# Variants of a minibinder against mercuric transport protein periplasmic component

The target is the mercuric transport protein periplasmic component from Alphaproteobacteria.

Target sequence: MKKLLILGTGLLVSGVGSSFAAEQKVTLSVPGMYCASCPFIVKGAISRLDGIVSVSADADLRQAVVVFEDTATSLDDILLATKNAGYESELLLADEE

Starting binder sequence: SMRRELEDMKEAARKQWPEAADEAVRRLEDKYEEYGGNPDKKEAKKLFEELGDILLEFHRKYQ

Computed backbone of the complex, before any changes:
Amino acid sequence: MKKLLILGTGLLVSGVGSSFAAEQKVTLSVPGMYCASCPFIVKGAISRLDGIVSVSADADLRQAVVVFEDTATSLDDILLATKNAGYESELLLADEE
Amino acid sequence: SMRRELEDMKEAARKQWPEAADEAVRRLEDKYEEYGGNPDKKEAKKLFEELGDILLEFHRKYQ
Repeated sequence: MKKLLILGTGLLVSGVGSSFAAEQKVTLSVPGMYCASCPFIVKGAISRLDGIVSVSADADLRQAVVVFEDTATSLDDILLATKNAGYESELLLADEE
Repeated sequence: SMRRELEDMKEAARKQWPEAADEAVRRLEDKYEEYGGNPDKKEAKKLFEELGDILLEFHRKYQ
């Protein structure tokens, strides 16, 4: 039987605790972000994802910094969003716990 | 604020596409006005996404 227990109370409790404290910060290289409008396009593409806490984008550095809740979205989702907008990006730095 | 972001986007469009800036600015302003200039929290998120999509459209067309 596996009702509650499939994911058990313990599993649910773990998920809850982790969810509350699960903000991740990543810095992405965005080599195509060289123009005046580019940062707004990149920020818009990322911001449509659920769980995005903040996004900044710097055309001089060609980098974006994203803070997100990893229970709602993932680095892979963020990378795909930028790629689909035409601003393929890659991870430079991750701030893990 | 969303209004500040809109003005920054309009200025960016003027710098990047000077010959198409009037059209880009009108598209951005029209989208903003679809929400009566006062979007709630959910509407503001969607508006920001749609404004970014407009800028992407011009970027692809006038690159």

All structures and binding outcomes here are computed predictions, and none has been tested by experiment.

## Q16F

Q: What is your best estimate: does Q16F, in binder helix 1, strengthen, weaken or preserve the starting design's binding?

A: It weakens binding greatly, by this prediction. Binder Gln16 rests against target Cys35 and hydrogen-bonds to Ser37 and the backbone of Ala36 and Ser37. Phenylalanine's side chain cannot form such bonds, a plausible cause, although the variant cannot be placed reliably on the target. The starting design remains the current lead.

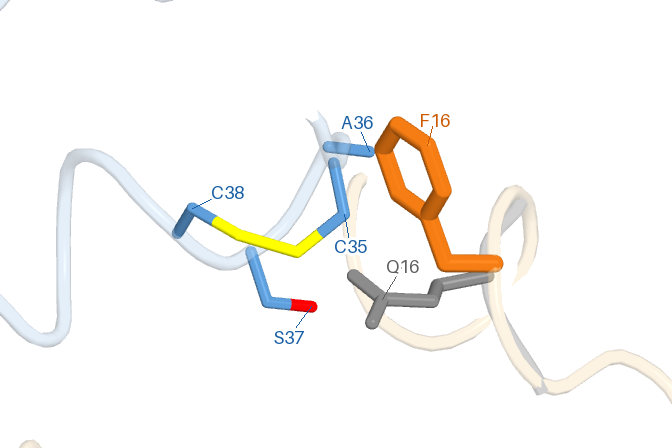
Q16F laid onto the starting design's pose, with the old side chain gray, the new one orange, and target Cys35, Ala36, Ser37 and Cys38 blue. The close-ups each come from a single predicted structure, whose polar contacts are dashed; only those that persist from model to model count as bonds in the text.

## E5F

Q: Would the E5F variant, altered in helix 1, be predicted to bind less well than the current lead?

A: Yes, it is predicted to bind less well. Binder Glu5 only grazes target Phe40 and Lys43, whereas Phe5 settles against Phe40. The added aromatic contact brings no net benefit, and the contacts do not explain the decline.

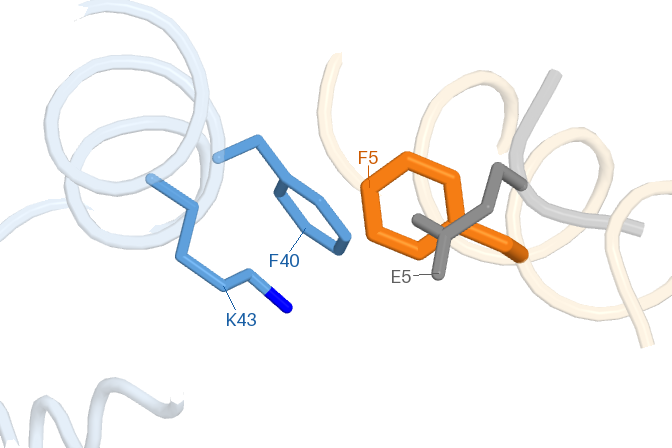
Binder mutation E5F beside target Phe40 and Lys43.

## Q16A

Q: Is the binder expected to be worse after Q16A than the current lead is?

A: Yes, its predicted binding is worse. Binder Ala16 just brushes target Ser37, giving up glutamine's hydrogen bonds and its contact with target Cys35. Since both a large and a small nonpolar residue fare poorly, this position probably needs a polar group that reaches the target.

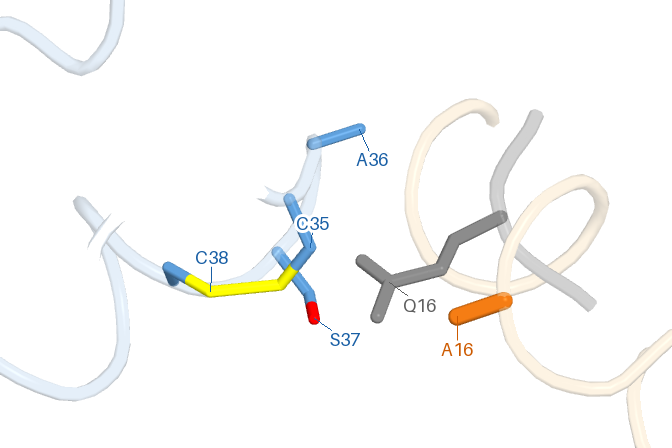
Binder mutation Q16A with target Cys35, Ala36, Ser37 and Cys38.

## E49A

Q: Is the E49A variant, altered in helix 3, expected to keep, gain or lose binding?

A: It is expected to gain a great deal. Binder Glu49 lies against target Arg48 without forming a salt bridge. Ala49 keeps that contact and adds a hydrogen bond from its own backbone to Arg48. Elsewhere, binder Glu5 gains a salt bridge with target Lys43, and binder Lys45 a hydrogen bond to the backbone of target Leu49. The smaller side chain may let the helix seat better. This variant becomes the current lead.

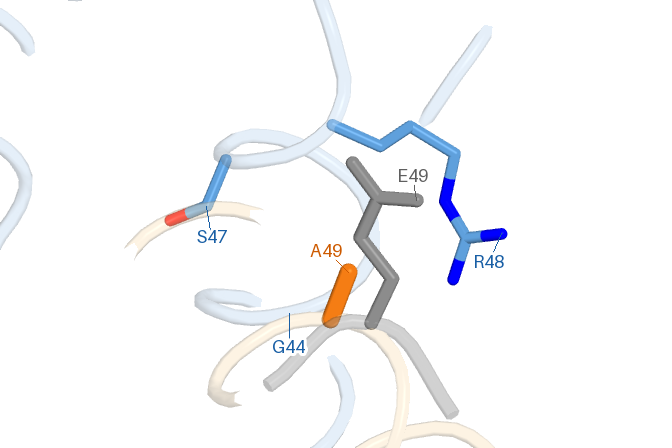
Binder mutation E49A with target Gly44, Ser47 and Arg48.

## A49D

Q: True or false: A49D weakens the current lead's predicted binding.

A: True, predicted binding becomes far weaker. Binder Ala49 nestles against target Arg48, but Asp49 yields no dependable bound structure to compare. Aspartate might seem a natural partner for arginine, yet both acidic residues rank well below alanine here.

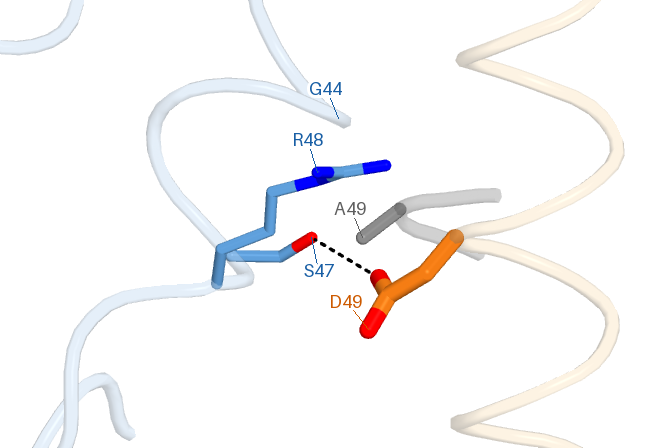
Binder mutation A49D with target Gly44, Ser47 and Arg48.

## E5D

Q: Does E5D affect how well the binder is predicted to bind?

A: It does not appear to: predicted binding stays about the same. The binder's shorter Asp5 loses the salt bridge to target Lys43 and only skims Phe40, suggesting that this bridge contributes little. The current lead keeps Glu5.

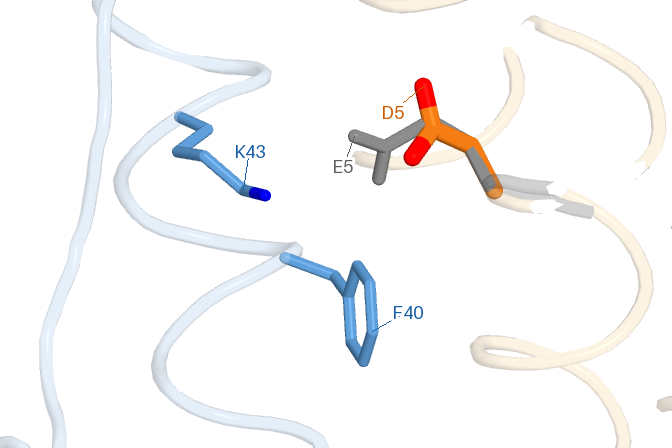
Binder mutation E5D beside target Phe40 and Lys43.

## A12N

Q: Would you estimate that A12N, in helix 1, strengthens, weakens or preserves binding?

A: It weakens binding sharply, by this prediction. Like alanine, binder Asn12 sits against target Ala36 and Phe40, but binder Leu55 loses contact with target Ser37. A larger, polar side chain may wedge these closely fitted surfaces apart. Ala12 stays.

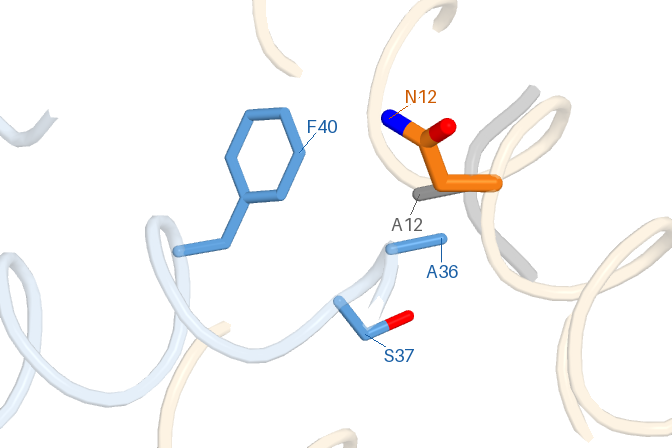
Binder mutation A12N with target Ala36, Ser37 and Phe40.

## A13H

Q: Would the A13H variant, altered in helix 1, be expected to bind less well than the current lead?

A: Yes, far less well, as modelled. Binder Ala13 lightly touches target Ser37, while His13 makes no consistent target contact. Binder Gln16 loses its hydrogen bonds to Ser37, and binder Trp17 loses its contact there too. Histidine's bulk probably disturbs these neighbors. Ala13 stays.

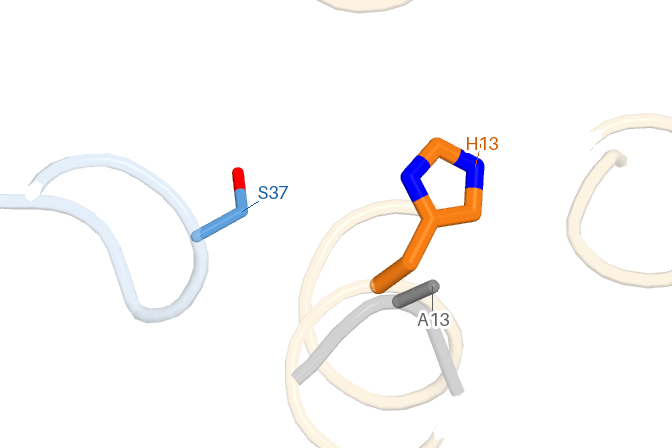
Binder mutation A13H near target Ser37.

## W17F

Q: Is predicted binding worse after W17F, in the loop following helix 1, than in the current lead?

A: No, it is predicted to be about the same. Binder Trp17 and Phe17 both lean on target Ser37, so the smaller aromatic ring seems sufficient. The current lead retains Trp17.

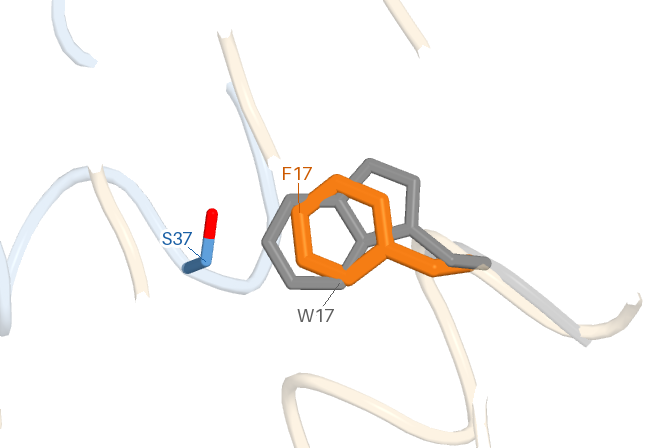
Binder mutation W17F near target Ser37.

## F48N

Q: Should we expect F48N, in helix 3, to keep, raise or lower binding?

A: It is expected to keep binding roughly unchanged. Binder Phe48 lies across target Lys43 and Gly44, whereas Asn48 scarcely reaches them or Ser47. Meanwhile, binder Glu5 gains contact with target Phe40, and binder Ala12 with target Ser37, which may offset the loss. The mutation is not carried forward.

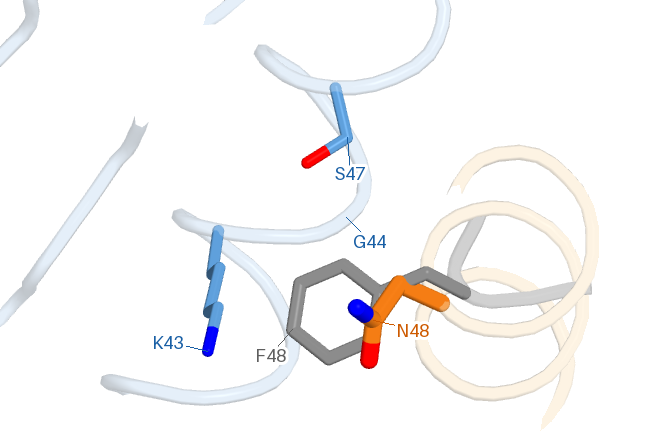
Binder mutation F48N with target Lys43, Gly44 and Ser47.

## A49Q

Q: True or false: A49Q makes the current lead a weaker predicted binder.

A: True, its predicted binding weakens. Binder Gln49 still meets target Arg48 and hydrogen-bonds to the backbone of target Ser47. However, alanine's backbone bond to Arg48 disappears, as does the bond from binder Lys45 to the backbone of target Leu49. Glutamine is neutral, so alanine's advantage probably involves size as well as the absence of charge. Ala49 stays.

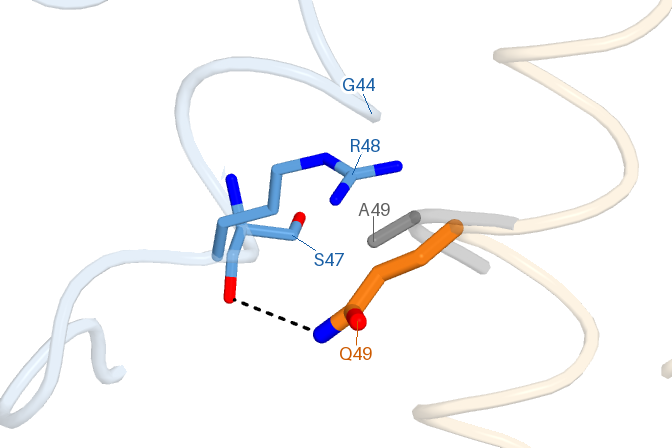
Binder mutation A49Q with target Gly44, Ser47 and Arg48.

## L56V

Q: Does L56V, in helix 3, affect predicted binding?

A: It seems to: predicted binding weakens greatly. Binder Val56 contacts target Ile41, as leucine does, but neighboring binder Leu55 loses contact with target Ser37. Valine is shorter, branches nearer the backbone and favors helices less, any of which could upset this hydrophobic patch. Leu56 stays.

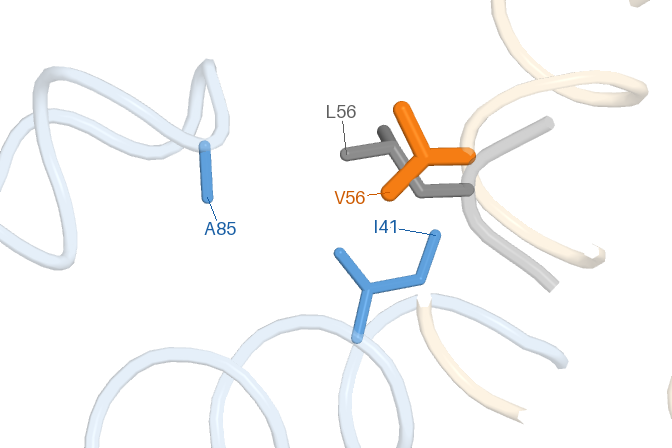
Binder mutation L56V with target Ile41 and Ala85.

## A12L

Q: By your best estimate, does A12L strengthen, weaken or preserve binding?

A: It weakens binding severely, by this prediction. Binder Ala12 fits against target Ala36 and Phe40, while Leu12 gives no trustworthy bound arrangement. Polar asparagine and nonpolar leucine both fare badly, which points to a lack of room. The current lead is unchanged.

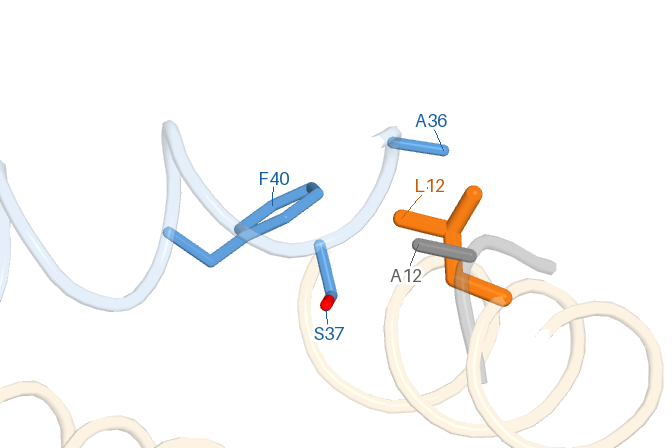
Binder mutation A12L with target Ala36, Ser37 and Phe40.

## Q16E

Q: Would the Q16E variant be predicted to bind less well than the current lead?

A: No, it is predicted to bind better. Binder Glu16 keeps the contact with target Cys35 and the hydrogen bonds to Ser37 and its backbone. It now rests against target Ala36 instead of bonding to that residue's backbone. Unlike alanine or phenylalanine, glutamate retains glutamine's shape and a polar tip, and its charge may make it a better hydrogen-bond acceptor here. Q16E joins E49A in the current lead.

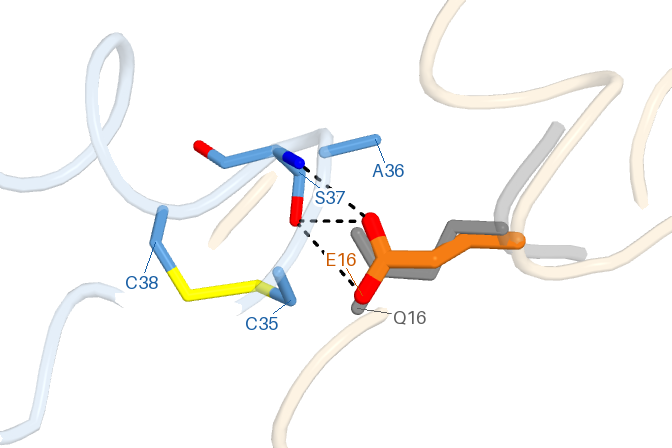
Binder mutation Q16E with target Cys35, Ala36, Ser37 and Cys38.

## D53E

Q: Is the binder expected to be worse after D53E, in helix 3, than the current lead is?

A: No, it is expected to bind about the same. Binder Asp53 and Glu53 each form a salt bridge with target Arg48, whose flexible side chain presumably accommodates either length. The current lead keeps Asp53.

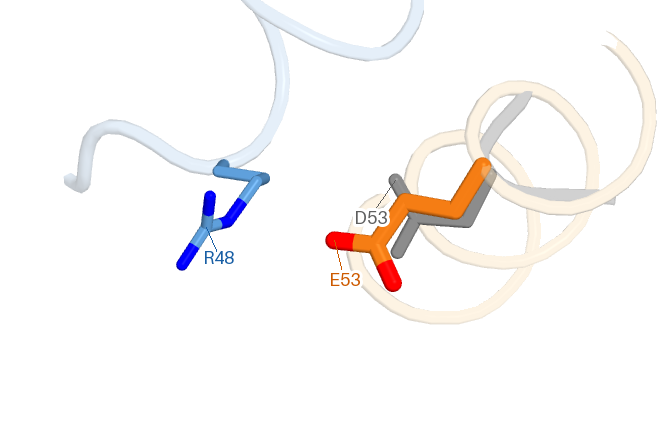
Binder mutation D53E beside target Arg48.

## F48M

Q: Is the F48M variant expected to keep, gain or lose binding?

A: It is expected to gain binding. Binder Met48 stays against target Lys43 and trades contact with Gly44 for Ser47, while binder Lys45 gains contact with target Ile52. Flexible methionine may follow this surface better than a rigid ring, while offering packing that asparagine lacks. F48M is carried forward.

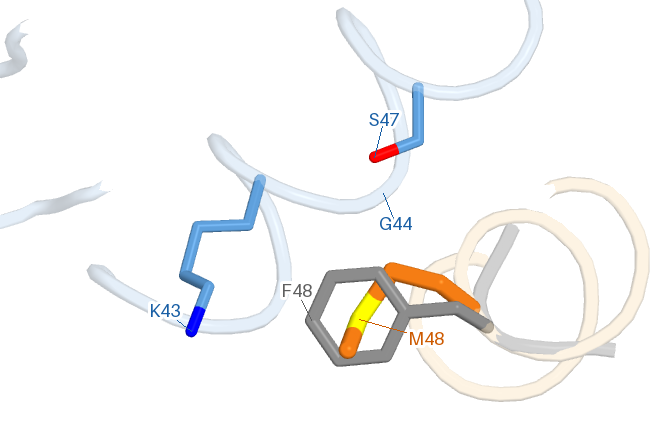
Binder mutation F48M with target Lys43, Gly44 and Ser47.

## Q16E+F48M+E49A

The best design overall carries Q16E+F48M+E49A. Its predicted binding is far better than the starting design's, and its interface is modelled with confidence.

Final binder sequence: SMRRELEDMKEAARKEWPEAADEAVRRLEDKYEEYGGNPDKKEAKKLMAELGDILLEFHRKYQ

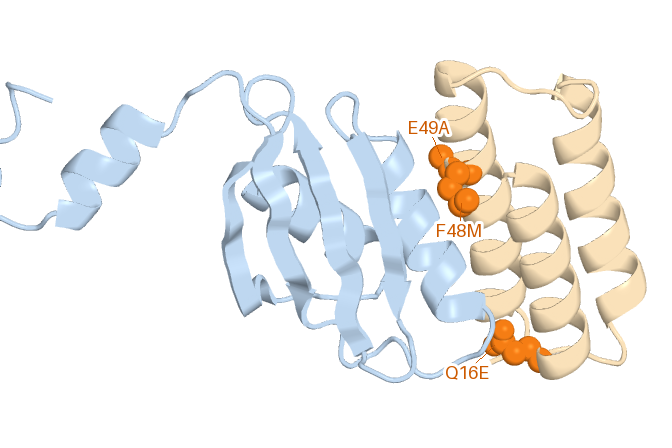
The whole final complex, with the target pale blue, the binder pale orange and the Q16E+F48M+E49A side chains as orange spheres.

## What this target wants from a binder

On binder helix 1, the predictions favor a hydrogen-bonding side chain at position 16, with glutamate ahead of glutamine, facing target Cys35, Ala36 and Ser37. They favor small alanines at binder positions 12 and 13. Binder Asp8 and Met9 cover target Phe40, though neither is varied here.

On binder helix 3, they favor flexible Met48 against target Lys43 and Ser47, small Ala49 against target Arg48, and Leu56 against target Ile41 and Ala85. Either acidic residue at binder position 53 pairs with Arg48. Binder Lys45, Leu55, His59 and Arg60 add packing or hydrogen bonds, but their preferences are untested. Elsewhere in the binder, Asp5 and Phe17 are tolerated.

The predictions argue against bulk at binder positions 12 and 13, nonpolar residues at 16, acidic residues or glutamine at 49, valine at 56 and phenylalanine at 5.